Researcher: The target is an N-acetyltransferase from a Clostridiales bacterium.

Target sequence: MDEVSIEFKGNKSVAFVGDSEIGVCEFNVLDGKWIIVHTEVNSNYRGSGIAKKLLDRVVAEARNKNIKIIPKCEYAIKVMVGKNEYSDVIE

Starting minibinder sequence: DEEDEEEETQFEKRLYVLYRLRRFIERAIARGNAYATGLRASIEKDIAELEARYRAFLARKAARKRAQQ

Here is the predicted structure of the unmutated complex.
Amino acid sequence: MDEVSIEFKGNKSVAFVGDSEIGVCEFNVLDGKWIIVHTEVNSNYRGSGIAKKLLDRVVAEARNKNIKIIPKCEYAIKVMVGKNEYSDVIE
Amino acid sequence: DEEDEEEETQFEKRLYVLYRLRRFIERAIARGNAYATGLRASIEKDIAELEARYRAFLARKAARKRAQQ
Repeated sequence: MDEVSIEFKGNKSVAFVGDSEIGVCEFNVLDGKWIIVHTEVNSNYRGSGIAKKLLDRVVAEARNKNIKIIPKCEYAIKVMVGKNEYSDVIE
Repeated sequence: DEEDEEEETQFEKRLYVLYRLRRFIERAIARGNAYATGLRASIEKDIAELEARYRAFLARKAARKRAQQ
């Protein structure tokens, strides 16, 4: 099993296998809030929980900075909206 | 059925988010945020598209229910 690493890079979290980028969770900033606009994982790695790891890395960074998130992309809405786990970080 | 119920819930969650985002954009415009002014047309387009898809979904659901009777 290849090891996946998650890196936070300014406006996104990125998943790597070795040097290869295989997934991303990206946000835009509006008036101090983070709007999650895109989540994508390479089809060869889907079903492995990587999308959730990418999302949770963005969430962790937002929590550390005391920033609220608006989950606009479909994946982020499905995972975050109406869930107690994320109620502290959703705008 | 359960698939229809899940899909309906996802539409409702997405609409809820977009309506809240529109309000957030409108408040940012009122505060003088020039970037937010450029987002108004985009959010209205997103909402209109999602509302149309939701209406189509509800029509298909209603047609399936009638066919079961």

Modeller: Every structure and every gain, loss or lack of change in binding described here is computed rather than measured.

Researcher: What does L39N/D46E do in the binder's second helix?

Modeller: Predicted affinity is about unchanged, so the starting design remains the running best. Asn39 rests against target Leu30 as leucine did, and Glu46 keeps the salt bridge to target Lys72. Either length of acidic side chain seems able to reach that lysine.

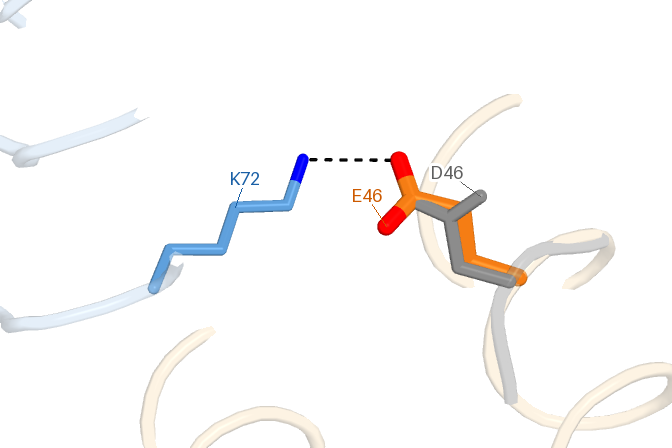
D46E beside target Lys72, with the old side chain gray, the new one orange and target residues blue. Here and below, any dashes link polar atoms that lie close in one sampled model; the text counts only contacts that most of the models share.

Researcher: And Q10E/K13T, in the first helix?

Modeller: The expected effect is neutral, and neither mutation is kept. Glu10 gives up glutamine's faint contacts, while Thr13 loses lysine's hydrogen bond to the backbone of target Val81. Those contacts may matter little, or new packing, including binder Val17 against Val81, may compensate.

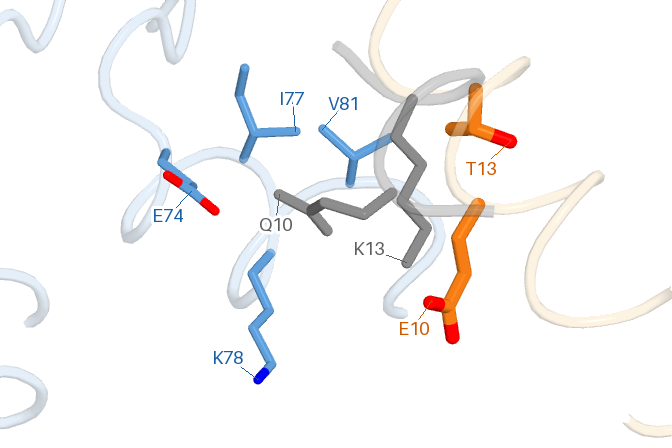
Q10E/K13T with target Glu74, Ile77, Lys78 and Val81.

Researcher: How does F24V/D46F fare?

Modeller: Predicted affinity decreases sharply. In the running best, Phe24 lies against target Leu30, Asp31, Lys33 and Ile70, and Asp46 pairs with target Lys72. The variant cannot be placed reliably. Shrinking the ring to valine and removing the acid could each contribute.

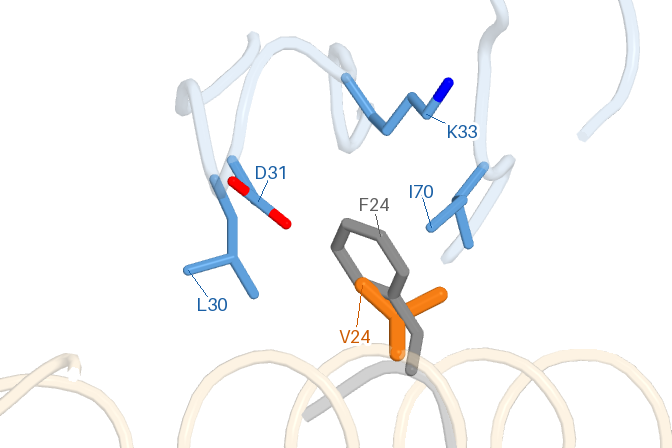
F24V laid onto the earlier design's pose, near target Leu30, Asp31, Lys33 and Ile70.

Researcher: What about V17T/R20M/F24Y/L39I?

Modeller: This set is predicted to weaken binding greatly, leaving no dependable pose. It adds hydroxyls where binder Val17 meets target Ile77 and where binder Phe24 packs, and burying them may be costly. It also removes the arginine bonded to the backbone of target Glu91 and reshapes a contact with target Leu30, so the cause is unresolved.

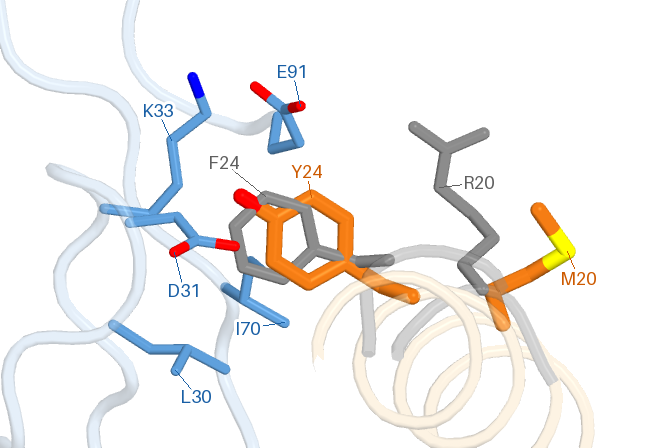
R20M/F24Y with target Leu30, Asp31, Lys33, Ile70 and Glu91.

Researcher: What happens with R14M/Y35E?

Modeller: Predicted affinity increases substantially, making this the running best. Met14 loses arginine's salt bridge to target Glu74 but still lies against Glu74 and Ile77. Binder Arg53 now supplies that bridge, and binder Gln10 bonds to Glu74's backbone. Glu35 only grazes target Val29, whereas tyrosine covered Leu30. A nonpolar side chain may suit the surface by Ile77, though neither mutation is tested alone.

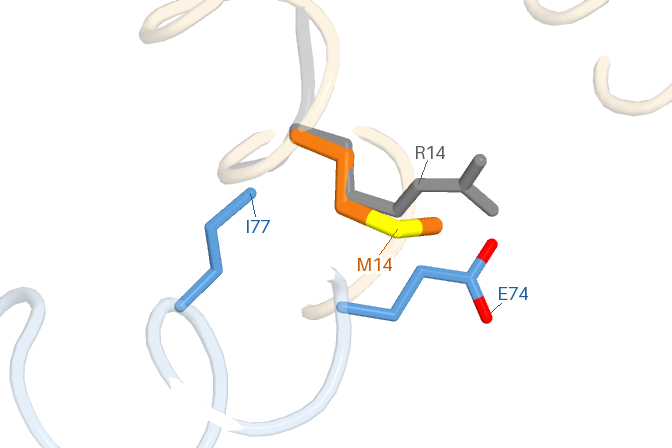
R14M beside target Glu74 and Ile77.

Researcher: From there, what does V17F/L21D/F24M/A28Y do?

Modeller: It is expected to hurt badly, and the binder's placement becomes uncertain. All four mutations are in the first helix, where Leu21 had nestled against target Ile35, Ile70 and Lys72. Aspartate probably suits that largely hydrocarbon surface poorly, but losing the ring at 24 or adding bulk at 17 and 28 could also matter.

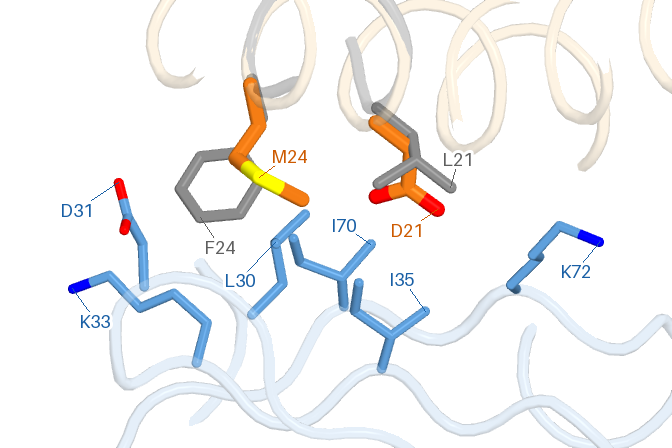
L21D/F24M laid onto the earlier design's pose, with target Leu30, Asp31, Lys33, Ile35, Ile70 and Lys72.

Researcher: How about L21Y/R53L?

Modeller: The pair is predicted to impair binding severely. Tyr21 reaches the same target residues as leucine, while Leu53 loses the salt bridge to target Glu74 and has no lasting contact. The missing charge pair, an awkward fit for the larger tyrosine, or both may be responsible.

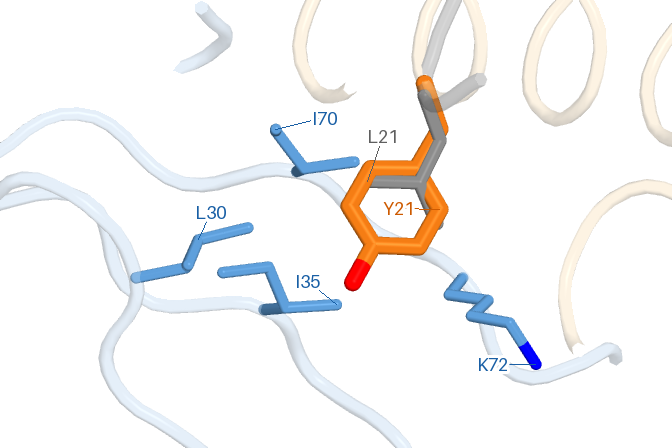
L21Y among target Leu30, Ile35, Ile70 and Lys72.

Researcher: What comes of K13L/R20D/N33L/D46M?

Modeller: Predicted affinity decreases steeply, with no trustworthy pose. The replaced Lys13 and loop residue Asn33 had hydrogen-bonded to target Val81 and Asp31 respectively, and binder Asp46 had paired with target Lys72. Nonpolar side chains cannot make such bonds, and the new Asp20 may also repel target Glu91.

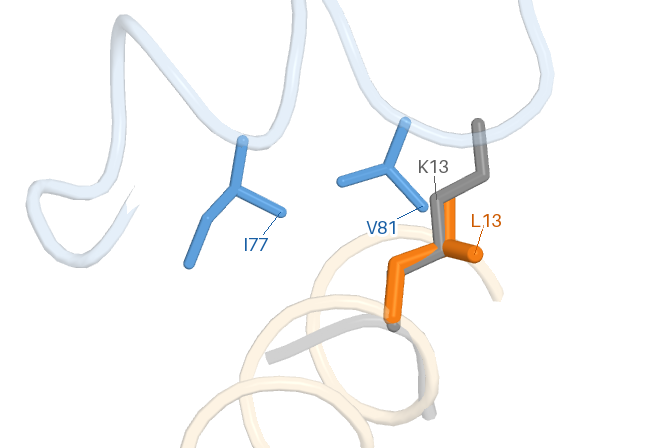
K13L laid onto the earlier design's pose, beside target Ile77 and Val81.

Researcher: And the trial with Q10E/F24M/I25V/R31V?

Modeller: It is predicted to weaken binding a great deal. The new contacts are too uncertain to read, but the binder loses its Phe24 ring and the arginine that paired with target Asp31. Q10E appeared in a neutral pair earlier, which tentatively points to the other mutations.

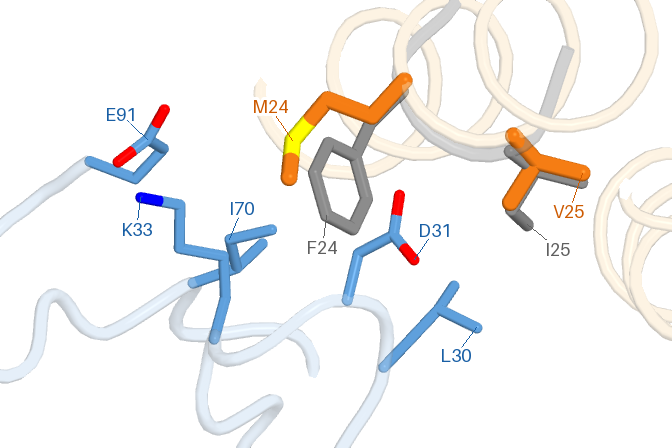
F24M/I25V laid onto the earlier design's pose, with target Leu30, Asp31, Lys33, Ile70 and Glu91.

Researcher: What is the effect of R31K/I43T?

Modeller: It is expected to help, and becomes the running best. Lys31 only brushes target Asp31, where arginine formed a salt bridge, and Thr43 just reaches target Lys72, where isoleucine had no stable contact. That hardly explains the gain. Packing added elsewhere might: binder Val17, Leu18 and Ala28 settle against target Val81, Ile77 and Leu30 respectively, although some other contacts are lost.

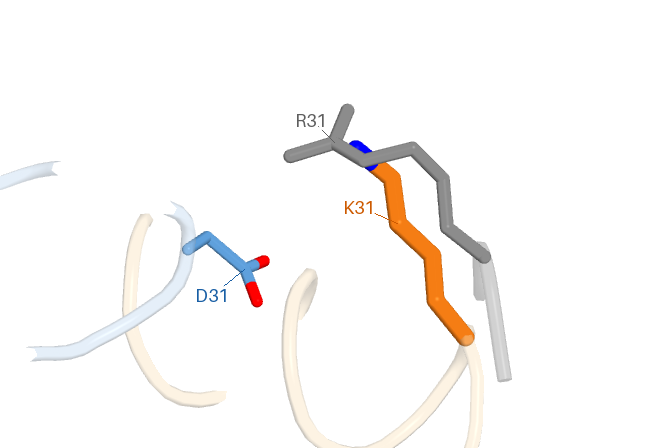
R31K beside target Asp31.

Researcher: How does R20M/L39F compare?

Modeller: Predicted affinity decreases, so the pair is dropped. Met20 picks up target Ile70, while Phe39 lies on target Asn28 and Leu30 instead of Ile35 and Lys72. The packing just gained by binder Val17, Leu18 and Ala28 disappears, suggesting that the binder sits less snugly.

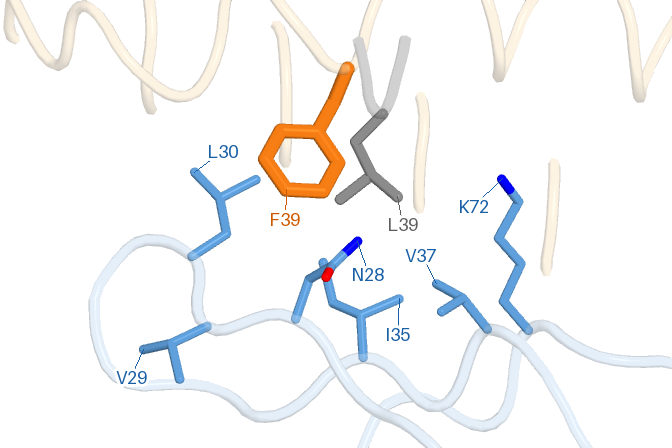
L39F with target Asn28, Val29, Leu30, Ile35, Val37 and Lys72.

Researcher: What about K13T/M14L/Y16R/A36G?

Modeller: This set is predicted to improve binding, and all four mutations join the running best. Leu14 keeps methionine's contacts with target Glu74, Ile77 and Lys78. Thr13 and Gly36 have only light contact with target Val81 and Leu30 respectively, and position 16 stays off the interface. Binder Leu39 gains target Asn28 and Leu30, perhaps because glycine makes room, but no single mutation can be credited.

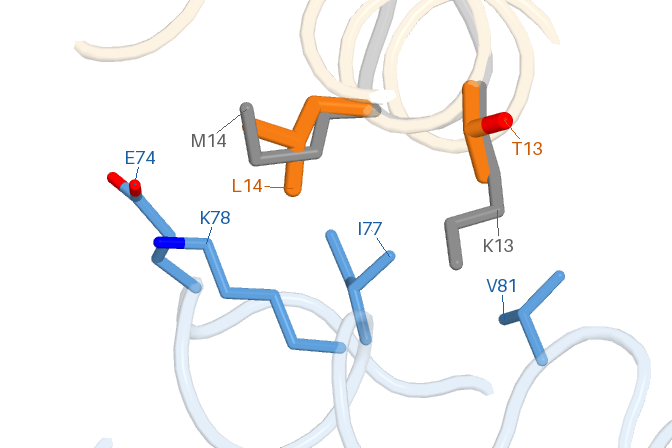
K13T/M14L with target Glu74, Ile77, Lys78 and Val81.

Researcher: What does L14F/A28V do?

Modeller: It is expected to hurt considerably, and no reliable complex emerges. Both mutations enlarge side chains already touching the target: Leu14 against the helix bearing target Ile77, and Ala28 against target Leu30. Crowding at either site is plausible.

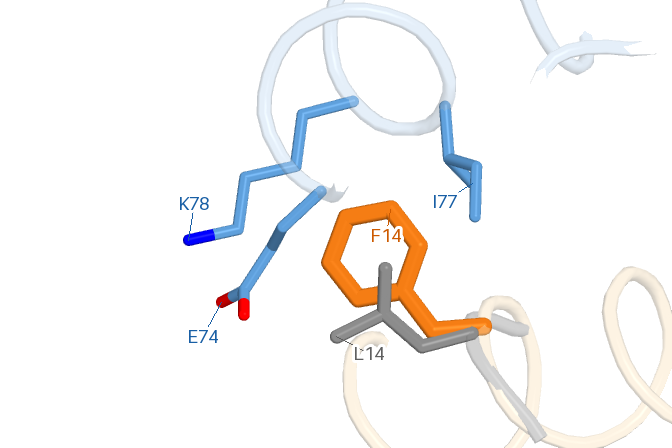
L14F laid onto the earlier design's pose, beside target Glu74, Ile77 and Lys78.

Researcher: And L18E/S42Y?

Modeller: Predicted affinity decreases markedly, leaving the pose in doubt. Binder Leu18 had leaned on target Lys72 and Ile77, while binder Ser42 hydrogen-bonded to that lysine. Glutamate may be hard to bury beside Ile77, and tyrosine may be too long to stand in for serine.

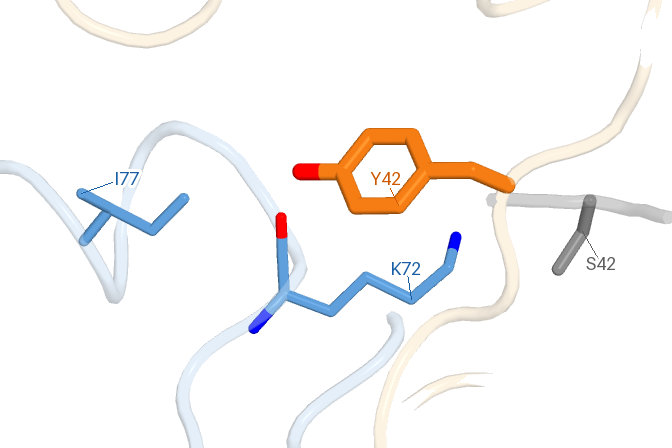
S42Y laid onto the earlier design's pose, near target Lys72 and Ile77.

Researcher: How does I25F/N33R/G36L/T43D turn out?

Modeller: It is predicted to impair binding greatly. Arg33 gains a salt bridge to target Asp31, and Leu36 and Asp43 press against target Leu30 and Lys72 respectively. However, Phe25 only skims Leu30, where isoleucine packed, and binder Phe24 loses target Asp31, Lys33 and Ile70. Displacing that ring may outweigh the added contacts.

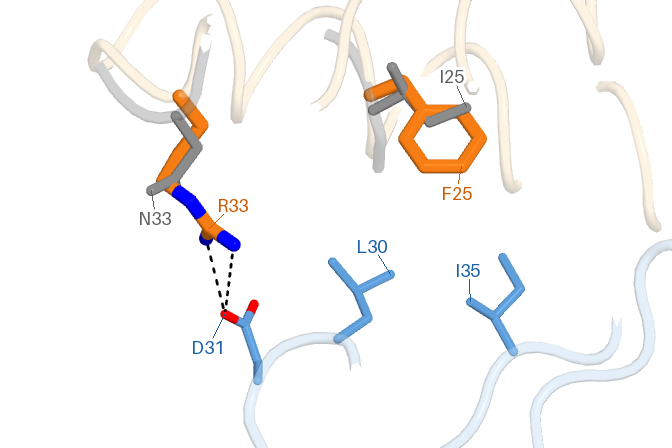
I25F/N33R with target Leu30, Asp31 and Ile35, the old binder laid onto the new pose.

Researcher: What happens with L18T/E35R?

Modeller: Predicted affinity holds about level, and the running best stands. Thr18 retains just a light touch on target Ile77, and Arg35 sits more loosely on target Leu30 than glutamate did. Binder Asn33 regains its hydrogen bond to target Asp31, possibly offsetting those losses.

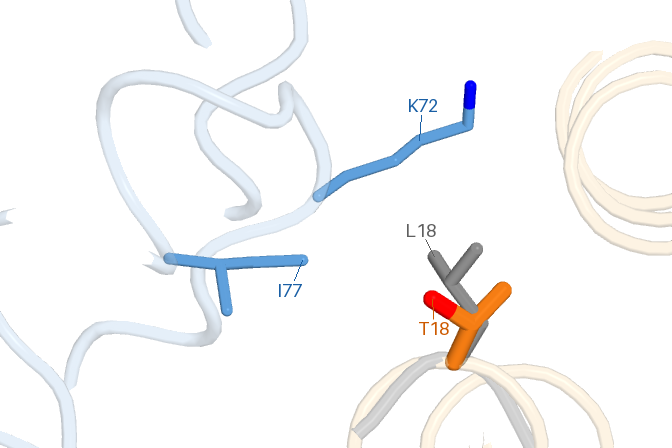
L18T beside target Lys72 and Ile77.

Researcher: What about F24M/I25M?

Modeller: The pair is predicted to weaken binding. Met24 keeps target Lys33 and Ile70 but loses Leu30 and Asp31, and Met25 scarcely reaches Leu30. Binder Leu39 also leaves target Ile35 and Lys72. Flexible methionines seem to cover this patch less well than a broad ring and a branched chain.

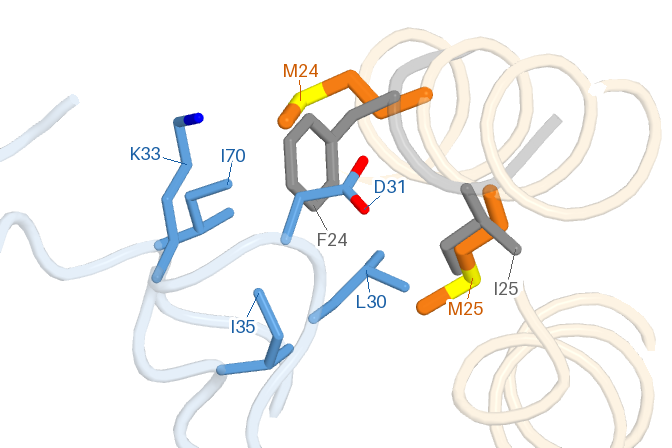
F24M/I25M with target Leu30, Asp31, Lys33, Ile35 and Ile70.

Researcher: And L21I/L39Y?

Modeller: Predicted affinity decreases sharply. Ile21 keeps target Ile70 and Lys72, and Tyr39 keeps target Asn28 and Leu30, but both lose target Ile35, and Tyr39 also loses Lys72. Uncovering the hydrophobic Ile35 may cost more than binder Thr43's new hydrogen bond to Lys72 returns.

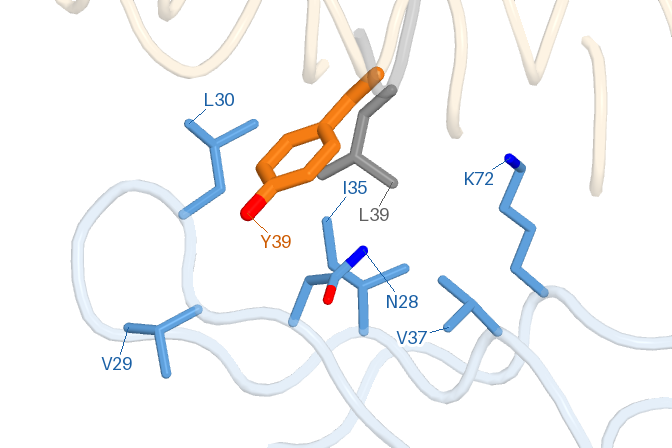
L39Y with target Asn28, Val29, Leu30, Ile35, Val37 and Lys72.

Researcher: Which design is best overall?

Modeller: The one carrying K13T/R14L/Y16R/R31K/Y35E/A36G/I43T. Its predicted affinity is far above the starting design's, and its interface is modelled with confidence.

Final sequence: DEEDEEEETQFETLLRVLYRLRRFIERAIAKGNAEGTGLRASTEKDIAELEARYRAFLARKAARKRAQQ

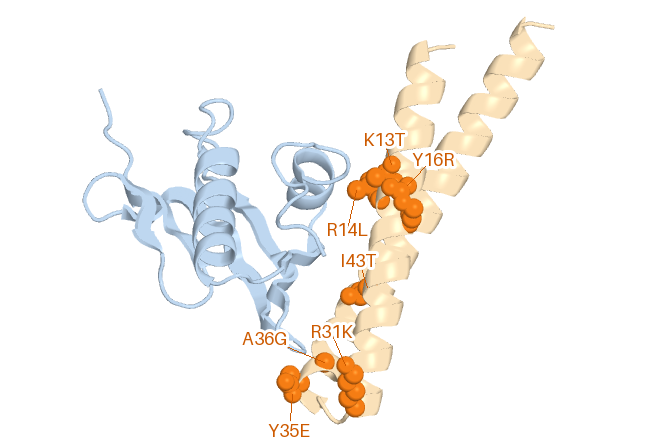
The whole final complex, with the target pale blue, the binder pale orange and side chains that differ from the start as orange spheres.

Researcher: What does this target want from a binder?

Modeller: The predictions favor a closely fitted hydrophobic face: an aromatic Phe24 spanning target Leu30 and Ile70, leucines at binder 21 and 39 covering target Ile35, and moderately sized nonpolar residues at binder 14 and 17 against target Ile77. Around it they favor polar partners, with an acid at binder 46 and a serine at 42 for target Lys72, and binder Arg53 for target Glu74. In the final model, binder Lys31 also pairs with target Asp31.

Because mutations come in groups, the cautions are inferences. The predictions disfavor replacing binder Phe24 or Leu21, putting rings at 14, 25, 39 or 42, enlarging Ala28, and swapping the charges at 46 or 53 for nonpolar side chains.